# Editing a nanobody against a Paenibacillus PRD domain protein

The binder covers a largely helical surface of a PRD domain-containing protein from Paenibacillus, where nonpolar and aromatic side chains lie among charged ones.

Target sequence: MCIIDDTLAAIQAKITAEAHELQEVRRLLGELRGKAGRDGLDIGSQKELIIGIHLLAFIRRLAGGEYLPDISEEMFQEISPASAALSKELLSLCELPPGRELDRAEVFYLAVHFEAVRQQT

Starting nanobody: QVQLQESGGGLVQAGGSLRLSCAASGSDFIELGLGWYRQAPGKLRELVAAIFLEFLIFYADSVKGRFTISRDNAKNTVYLQMNSLKAEDTAVYYCNALIFDDPGAKQYWGQGTQVTVSS

Predicted complex (target, then binder):
């Protein structure tokens, strides 16, 4: 059982991040642990690190007005509803810039991490 | 910072096979997804196959059962095995990677490799 600060330190070892970015990632990882626990997902520290890096990148895409590559509706339907829901719930905790909506590509790519966890357990 | 190098394209008769390779180079990056796209003359670039986090595999309907995507983690290389090739598979094939790097996830493309299927 690793504390979230261990995960943040591991992120900082790979990526130079601002304090406010790490604060937001800490908050989101805390929420993830709670939500994953409800869903019976045991994410583990290695996957939490990767998810934390993904969340940091998402925060930066919001700040920079950047987007992930679009995905087809057919691709989106290949992930489970549970993984999509968890992803949408987590990303919806972020304040979006004016005019920015949470697009299905962001939901999909984060959900891939949860899909991988479900298949490994 | 990340470079993708495709190989394995060429001319092949219908019904034949080719194996495309895409070697990813660069230091200490975490890939979210690796995949193959193709673009035929006068058409939009389309997804052929992708593998996410070594587990989740997608295929376009037009290639299911004929193409297989795989990865060699030791070589940081993704492959596309293309069997039972058809004229409509003629296209430039592009390797694509969605990679976490500083300052964030970015999409990278290879230069493309031509696949030509003759009847």
């Amino acid at each position: 059982m690793c504390i979230i600060d261990d995960t943040l330190a591991a992120i900082q070892a790979k990526i130079t991040a601002e304090a406010h970015e790490l604060q937001e990632v800490r908050r989101l990882l805390g929420e993830l642990r709670g939500k994953a626990g409800r869903d019976g997902l045991d994410i583990g520290s290695q996957k939490e690190l990767i998810i934390g890096i993904h969340l940091l990148a998402f925060i930066r895409r919001l700040a920079g007005g950047e987007y992930l590559p679009d995905i087809s509706e057919e691709m989106f339907q290949e992930i489970s509803p549970a993984s999509a829901a968890l992803s949408k719930e987590l990303l919806s905790l972020c304040e979006l810039p004016p005019g920015r909506e949470l697009d299905r590509a962001e939901v999909f790519y984060l959900a891939v991490h949860f899909e991988a966890v479900r298949q490994q357990t | 910072q990340v470079q993708l190098q495709e190989s394995g394209g060429g001319l092949v008769q219908a019904g034949g096979s080719l194996r495309l390779s895409c070697a990813a180079s660069g230091s200490d990056f975490i890939e979210l997804g690796l995949g193959w796209y193709r673009q035929a003359p006068g058409k939009l670039r389309e997804l052929v196959a992708a593998i996410f986090l070594e587990f989740l595999i997608f295929y376009a309907d037009s290639v299911k059962g004929r193409f297989t995507i795989s990865r060699d983690n030791a070589k940081n290389t993704v492959y596309l095995q293309m069997n039972s090739l058809k004229a409509e598979d003629t296209a430039v094939y592009y390797c694509n990677a969605l990679i976490f790097d500083d300052p964030g996830a970015k999409q990278y493309w290879g230069q493309g490799t031509q696949v030509t299927v003759s009847s």

Numbering runs sequentially along each chain and follows no antibody scheme. At the start, the binder's CDR2 loop lies against target M75, F108, Y109, V112 and their neighbours. CDR3 reaches target H54, R60 and P69, among others, while CDR1 touches target K14 and Y109.

Every structure and binding outcome here comes from computation, with no experimental measurement behind it.

## 1. F55M and P103S

With F55M in CDR2 and P103S in CDR3, predicted binding is reduced. In the starting design, binder F55 rests on target A116, and the backbone of binder P103 hydrogen-bonds to target R60. The variant cannot be placed with confidence, so its contacts are unknown and neither edit can be singled out.

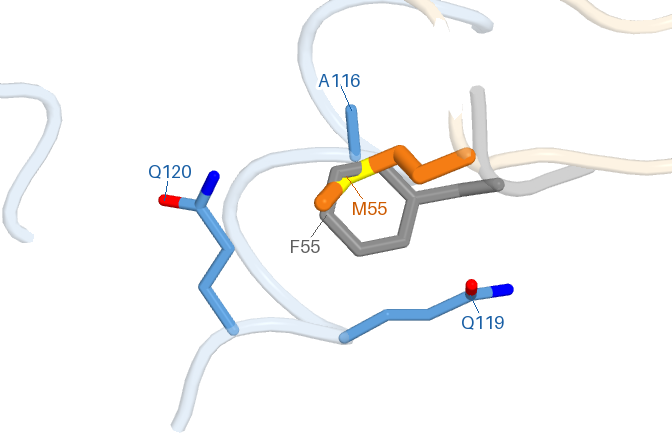
The F55M site with target A116, Q119 and Q120, showing the old side chain in gray, the new one in orange and target residues in blue. Each close-up shows one of several predicted models, with close polar atoms joined by dashes; the discussion ignores those that don't recur across predictions.

## 2. I30L and F58L

Pairing I30L in CDR1 with F58L in CDR2 comes out behind in the prediction. Binder I30 originally meets target K14, while F58 spreads over target M75, E78 and F108. Leucine may cover that patch less well than a flat ring, but the variant has no reliable pose to show this.

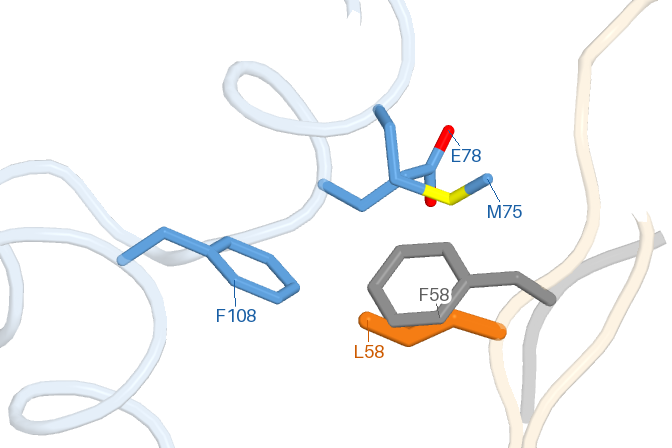
F58L beside target M75, E78 and F108.

## 3. L56F and F100S

L56F and F100S together improve predicted binding. In CDR2, binder residue 56 moves from target V112 and E115 to E78, I79 and F108, a mostly nonpolar patch that plausibly suits a ring. In CDR3, serine only grazes target H54 and A57, whereas phenylalanine lay against I53, H54 and H113. Binder L32 also gains target H54. Neither edit is isolated, and both enter the running best.

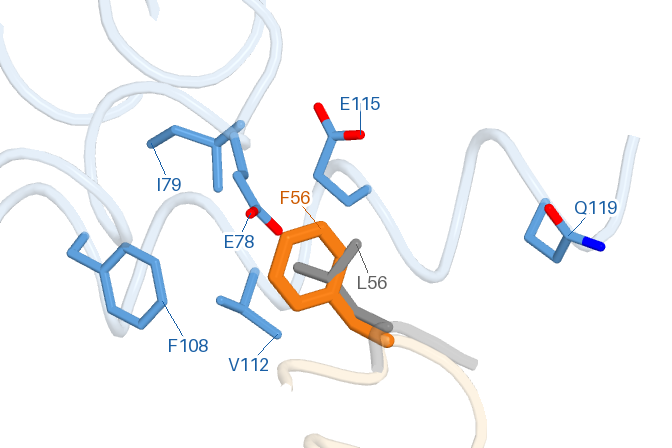
L56F among target E78, I79, F108, V112, E115 and Q119.

## 4. F58Y and D101E

Predicted binding is essentially unchanged by F58Y and D101E. Tyrosine keeps the binder's ring against target M75 and E78, so the extra hydroxyl seems tolerated. In CDR3, D101 only brushed target I15 and I53, and glutamate finds no lasting partner. Binder D102 gains a salt bridge to target R60, while L32 loses target H54. The running best stays.

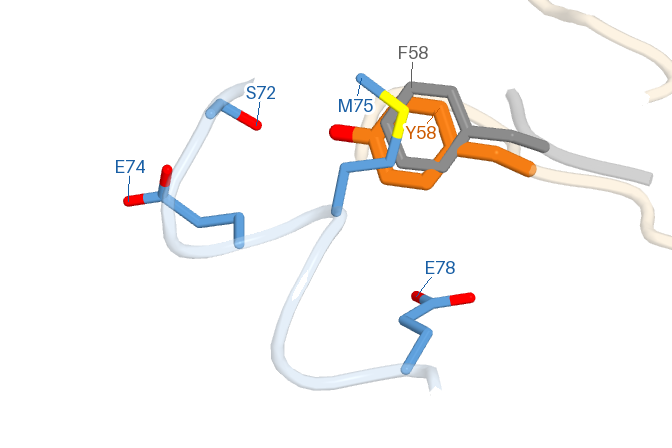
F58Y with target S72, E74, M75 and E78.

## 5. L98N and P103I

The CDR3 edits L98N and P103I give a much lower predicted affinity. Binder L98 sits against the rings of target P69 and Y109, whereas P103 now only skims target R60 and E66. A polar amide may suit those rings poorly, and removing proline may loosen the loop. With no trustworthy pose, both remain inferences.

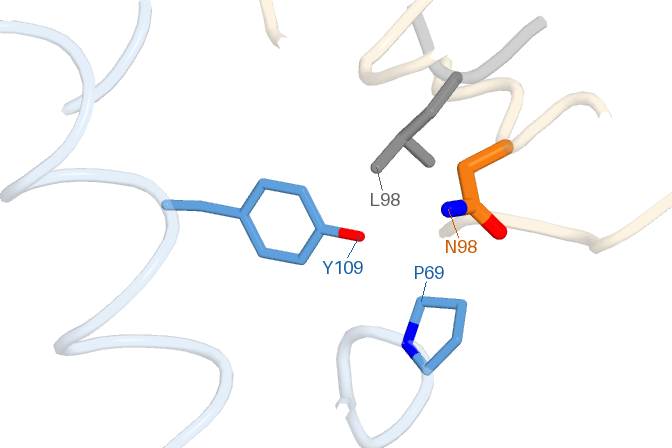
L98N next to target P69 and Y109.

## 6. D28I and F29L

In CDR1, D28I and F29L leave predicted binding about level. Binder residue 28 has no stable contact as either aspartate or isoleucine. Leucine at 29 reaches target I15, where phenylalanine had no regular partner, and binder I30 picks up target I53. These additions bring no clear benefit, and the edits are dropped.

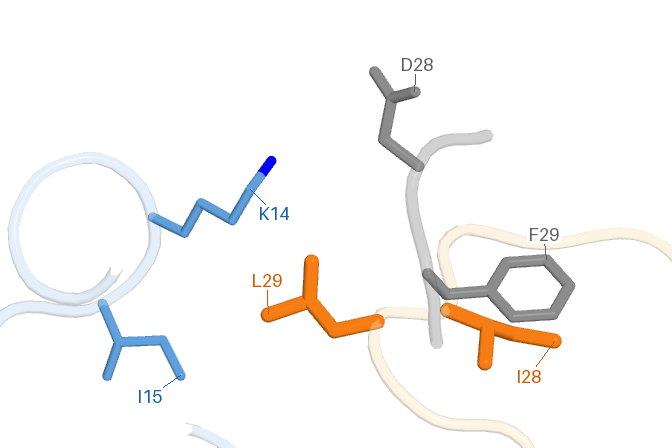
F29L and D28I near target K14 and I15.

## 7. L53M and F58Y

For L53M with F58Y, predicted affinity is lower. Methionine at binder 53, in CDR2, meets target V112 and H113 just as leucine did. Binder Y58 keeps target M75 but loses E78, and binder L32 loses target Y109. Because F58Y was tolerated in variant 4, methionine is the likelier cause, although its own contacts do not show why.

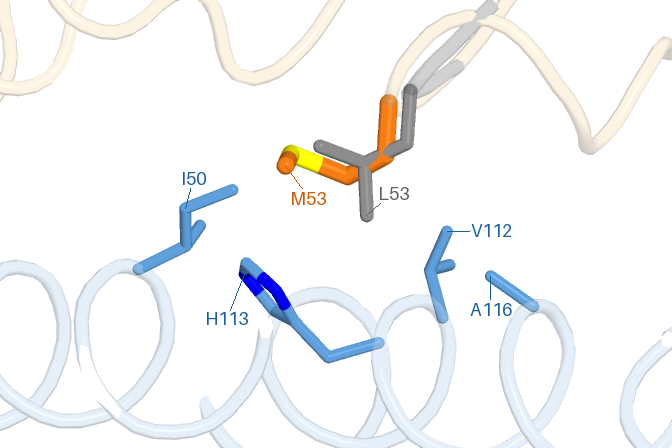
L53M with target I50, V112, H113 and A116.

## 8. L53G and S100I

The variant carrying L53G and S100I comes out ahead in the prediction. Glycine gives up leucine's packing on target V112 and H113, keeping only a faint touch on V112 and A116. Binder F52 and F56 both gain target V112, suggesting that the missing side chain makes room for the rings.

Isoleucine at binder 100 settles against target H54, which serine hardly reached, and binder D102 forms a salt bridge with target R60. Either edit could account for the improvement, and both join the running best.

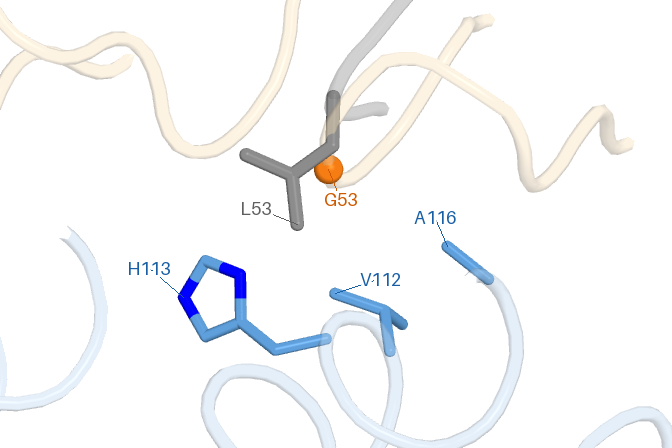
L53G beside target V112, H113 and A116.

## 9. F52R and G53R

F52R and G53R sharply reduce predicted binding. Binder F52 occupies the hydrophobic patch of target M75, F108, Y109 and V112, with G53 alongside. Burying long, charged arginines here would probably be costly, though the calculation yields no dependable pose.

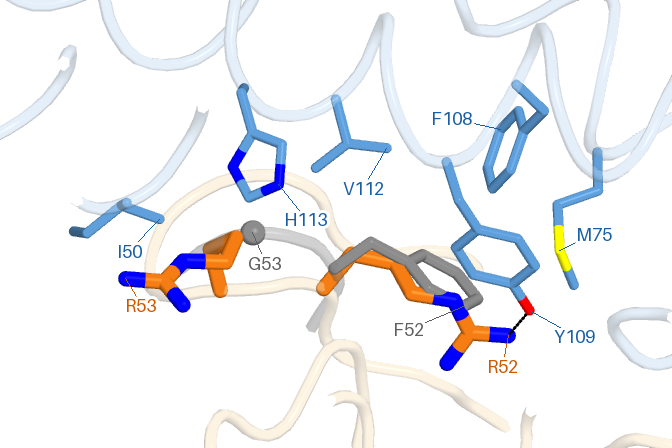
F52R and G53R with target I50, M75, F108, Y109, V112 and H113.

## 10. F58P and D102V

Combining F58P with D102V falls far behind in the prediction. Binder P58 still meets target M75 and E78, but valine at 102 cannot keep the salt bridge to target R60 and only grazes K14. The binder shifts: its F52 loses target M75, its F56 loses F108, and its framework D61 approaches the similarly charged target E78. Proline may distort CDR2, but the lost charge pair could matter too.

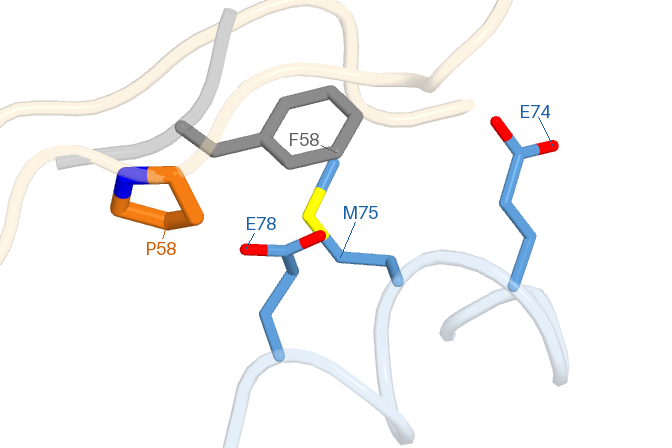
F58P against target E74, M75 and E78.

## 11. F52M and Q107V

Predicted affinity is much lower with F52M and Q107V. Methionine at binder 52 keeps target Y109 and V112 but gives up M75 and F108. In CDR3, valine at 107 retains target P69 and adds L68. The pose moves, however, pulling binder L98 off target P69 and Y109, and binder I100 off target H54.

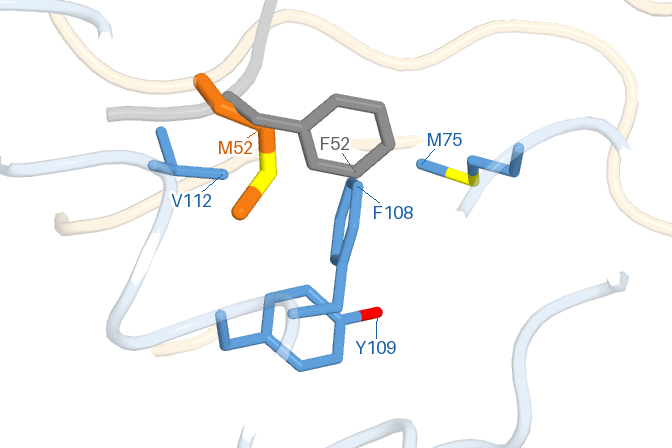
F52M among target M75, F108, Y109 and V112.

## 12. F52M and A105L

F52M paired with A105L also greatly reduces predicted binding. This time binder M52 holds target M75 and Y109 but misses F108 and V112. Leucine at 105, in CDR3, makes firmer contact with target L68 than alanine did, while binder I100 again loses target H54. Large losses with different partner edits suggest that a flexible methionine cannot span the patch as the ring does.

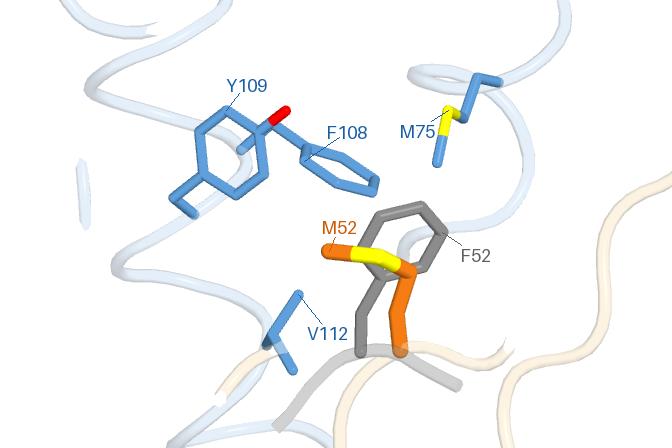
F52M with target M75, F108, Y109 and V112.

## 13. F58V and D102Y

With F58V and D102Y, the design ranks far behind in the prediction. The shorter valine at binder 58 keeps target M75 but not E78. Tyrosine at binder 102 trades the salt bridge to target R60 for contact with I15, and the binder changes position. As in variant 10, ring and charge disappear together, so their effects cannot be separated.

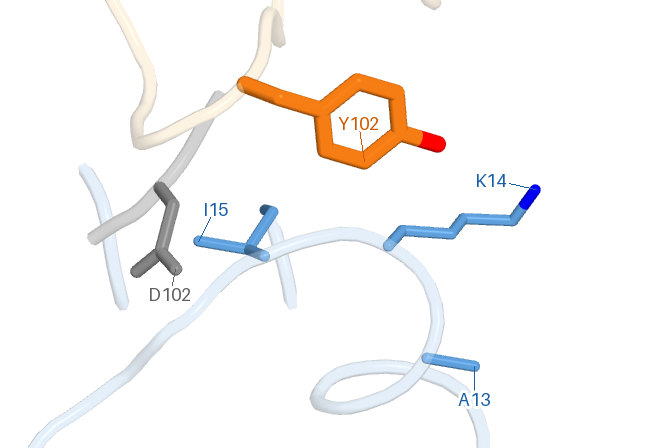
D102Y near target A13, K14 and I15, with the old binder laid onto the new pose.

## 14. G53F and A105S

G53F and A105S lower predicted affinity. Phenylalanine at binder 53 restores packing on target V112 and H113, and serine at 105 turns a slight touch on target R61 into a hydrogen bond. These added contacts do not explain the decline. It does fit the idea that bulk at binder 53 is unhelpful, though the serine may contribute.

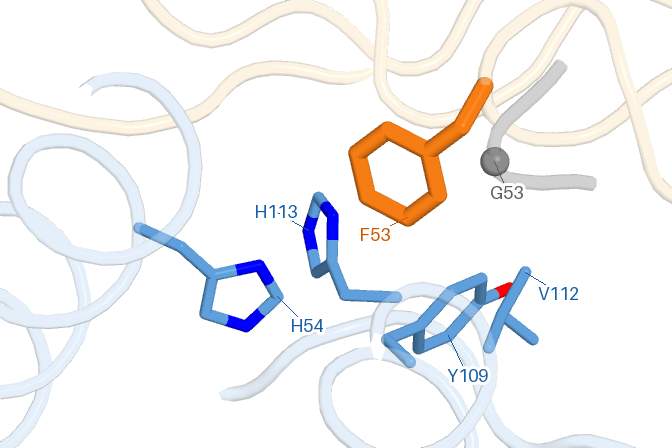
G53F beside target H54, Y109, V112 and H113.

## 15. F58V and G104E

Predicted binding is greatly reduced by F58V with G104E. Binder V58 still reaches target M75 and E78. In CDR3, G104 lay lightly against target A57 and R61, but glutamate makes no persistent contact. The pose shifts, separating binder F52 from target M75 and breaking the salt bridge between binder D102 and target R60. Losing either the ring or glycine's backbone freedom could be responsible.

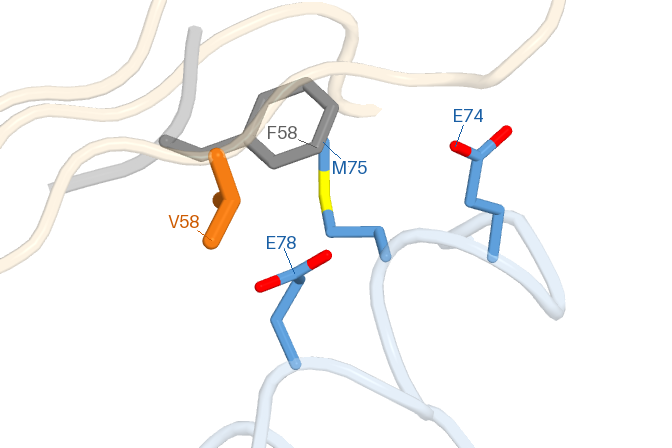
F58V with target E74, M75 and E78.

## 16. F52N and F58I

Together, F52N and F58I come out behind in the prediction. Asparagine at binder 52 keeps target V112 and hydrogen-bonds to H113, but leaves M75, F108 and Y109. Isoleucine at binder 58 holds target M75 and exchanges E78 for F108. In the altered pose, binder F56 loses target E78 and I79. The new polar contact apparently does not compensate for the missing rings.

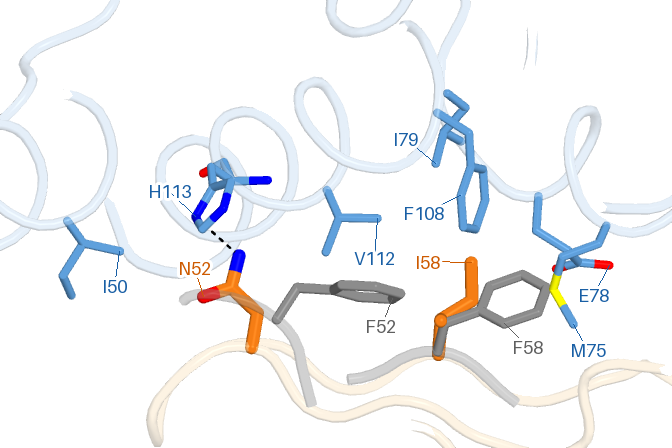
F52N and F58I with target I50, M75, E78, I79, F108, V112 and H113, with the old binder laid onto the new pose.

## 17. D28G and G33Q

With D28G and G33Q in CDR1, predicted affinity is higher. Binder residue 28 loses only a marginal touch on target K14. Glutamine at 33 hydrogen-bonds to target Y109, where glycine had no steady contact, adding a polar partner to a tyrosine that the binder already packs against. Binder F29 also gains target I15, and I100 gains A57. The hydrogen bond is a plausible cause, but glycine at 28 may help reshape the loop. Both edits pass into the running best.

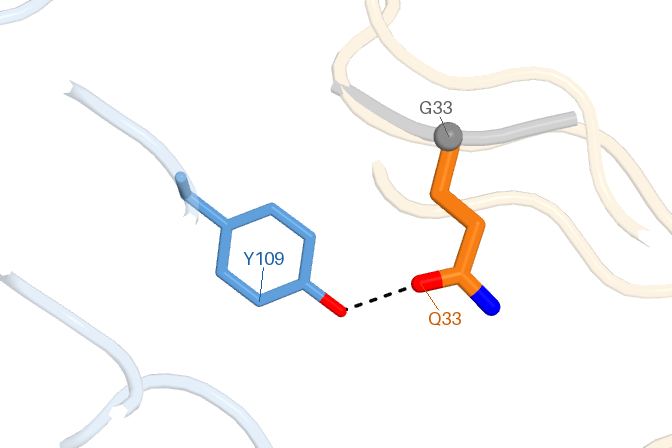
G33Q beside target Y109.

## 18. I30F and P103S

I30F and P103S leave predicted binding much the same. Phenylalanine at binder 30 meets target I50 and I53 as isoleucine did, and serine at 103 brushes target R60 as proline did. The running best is retained. P103S appears tolerable here, which casts some suspicion on F55M in variant 1, although the backgrounds differ.

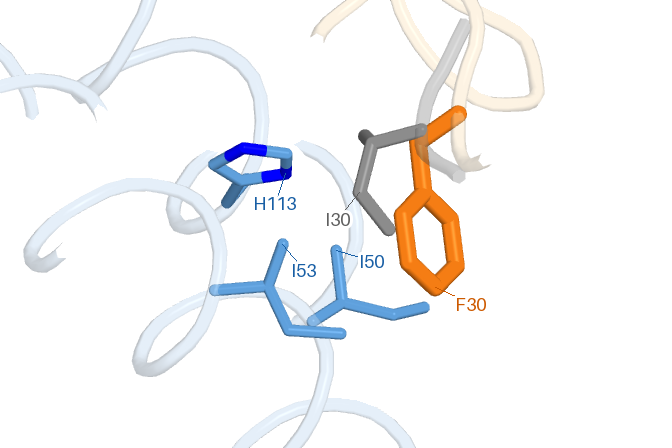
I30F with target I50, I53 and H113.

## The resulting design

The best design overall is variant 17, which differs from the start by D28G, G33Q, L53G, L56F and F100I. Its predicted binding is greatly improved, and its interface is modelled with confidence.

Final nanobody: QVQLQESGGGLVQAGGSLRLSCAASGSGFIELQLGWYRQAPGKLRELVAAIFGEFFIFYADSVKGRFTISRDNAKNTVYLQMNSLKAEDTAVYYCNALIIDDPGAKQYWGQGTQVTVSS

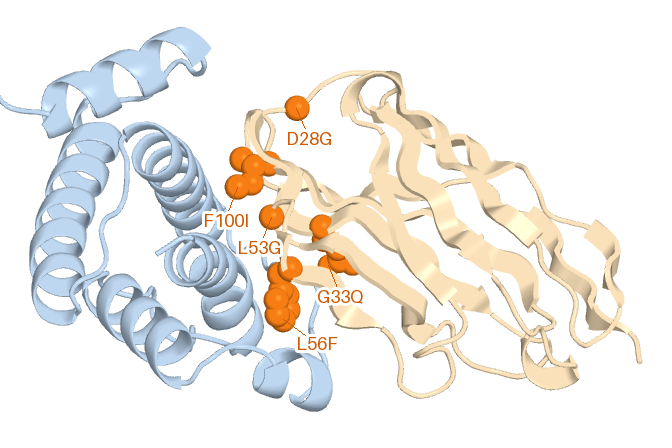
The whole final complex, with the target in pale blue, the binder in pale orange and side chains that differ from the start as orange spheres.

## What this target wants from a binder

The predictions favor an aromatic CDR2 over target M75, E78, I79, F108, Y109 and V112, supplied by binder F52, F56 and F58. Every variant replacing F52 falls behind, as does every variant with a nonaromatic residue at 58, where tyrosine can be tolerated. Beside these rings, glycine appears to suit binder 53.

In CDR3, the favored arrangement has nonpolar L98 against target P69 and Y109, I100 against target H54 and A57, and acidic D102 paired with target R60. In CDR1, binder Q33 offers target Y109 a hydrogen bond, while either isoleucine or phenylalanine at 30 covers target I50 and I53.

Since the edits came in pairs, these preferences are inferences. The predictions argue against charged or polar replacements in the hydrophobic core, bulk at binder 53, and giving up the acid at 102 or the aromatic rings in return for contacts at the rim.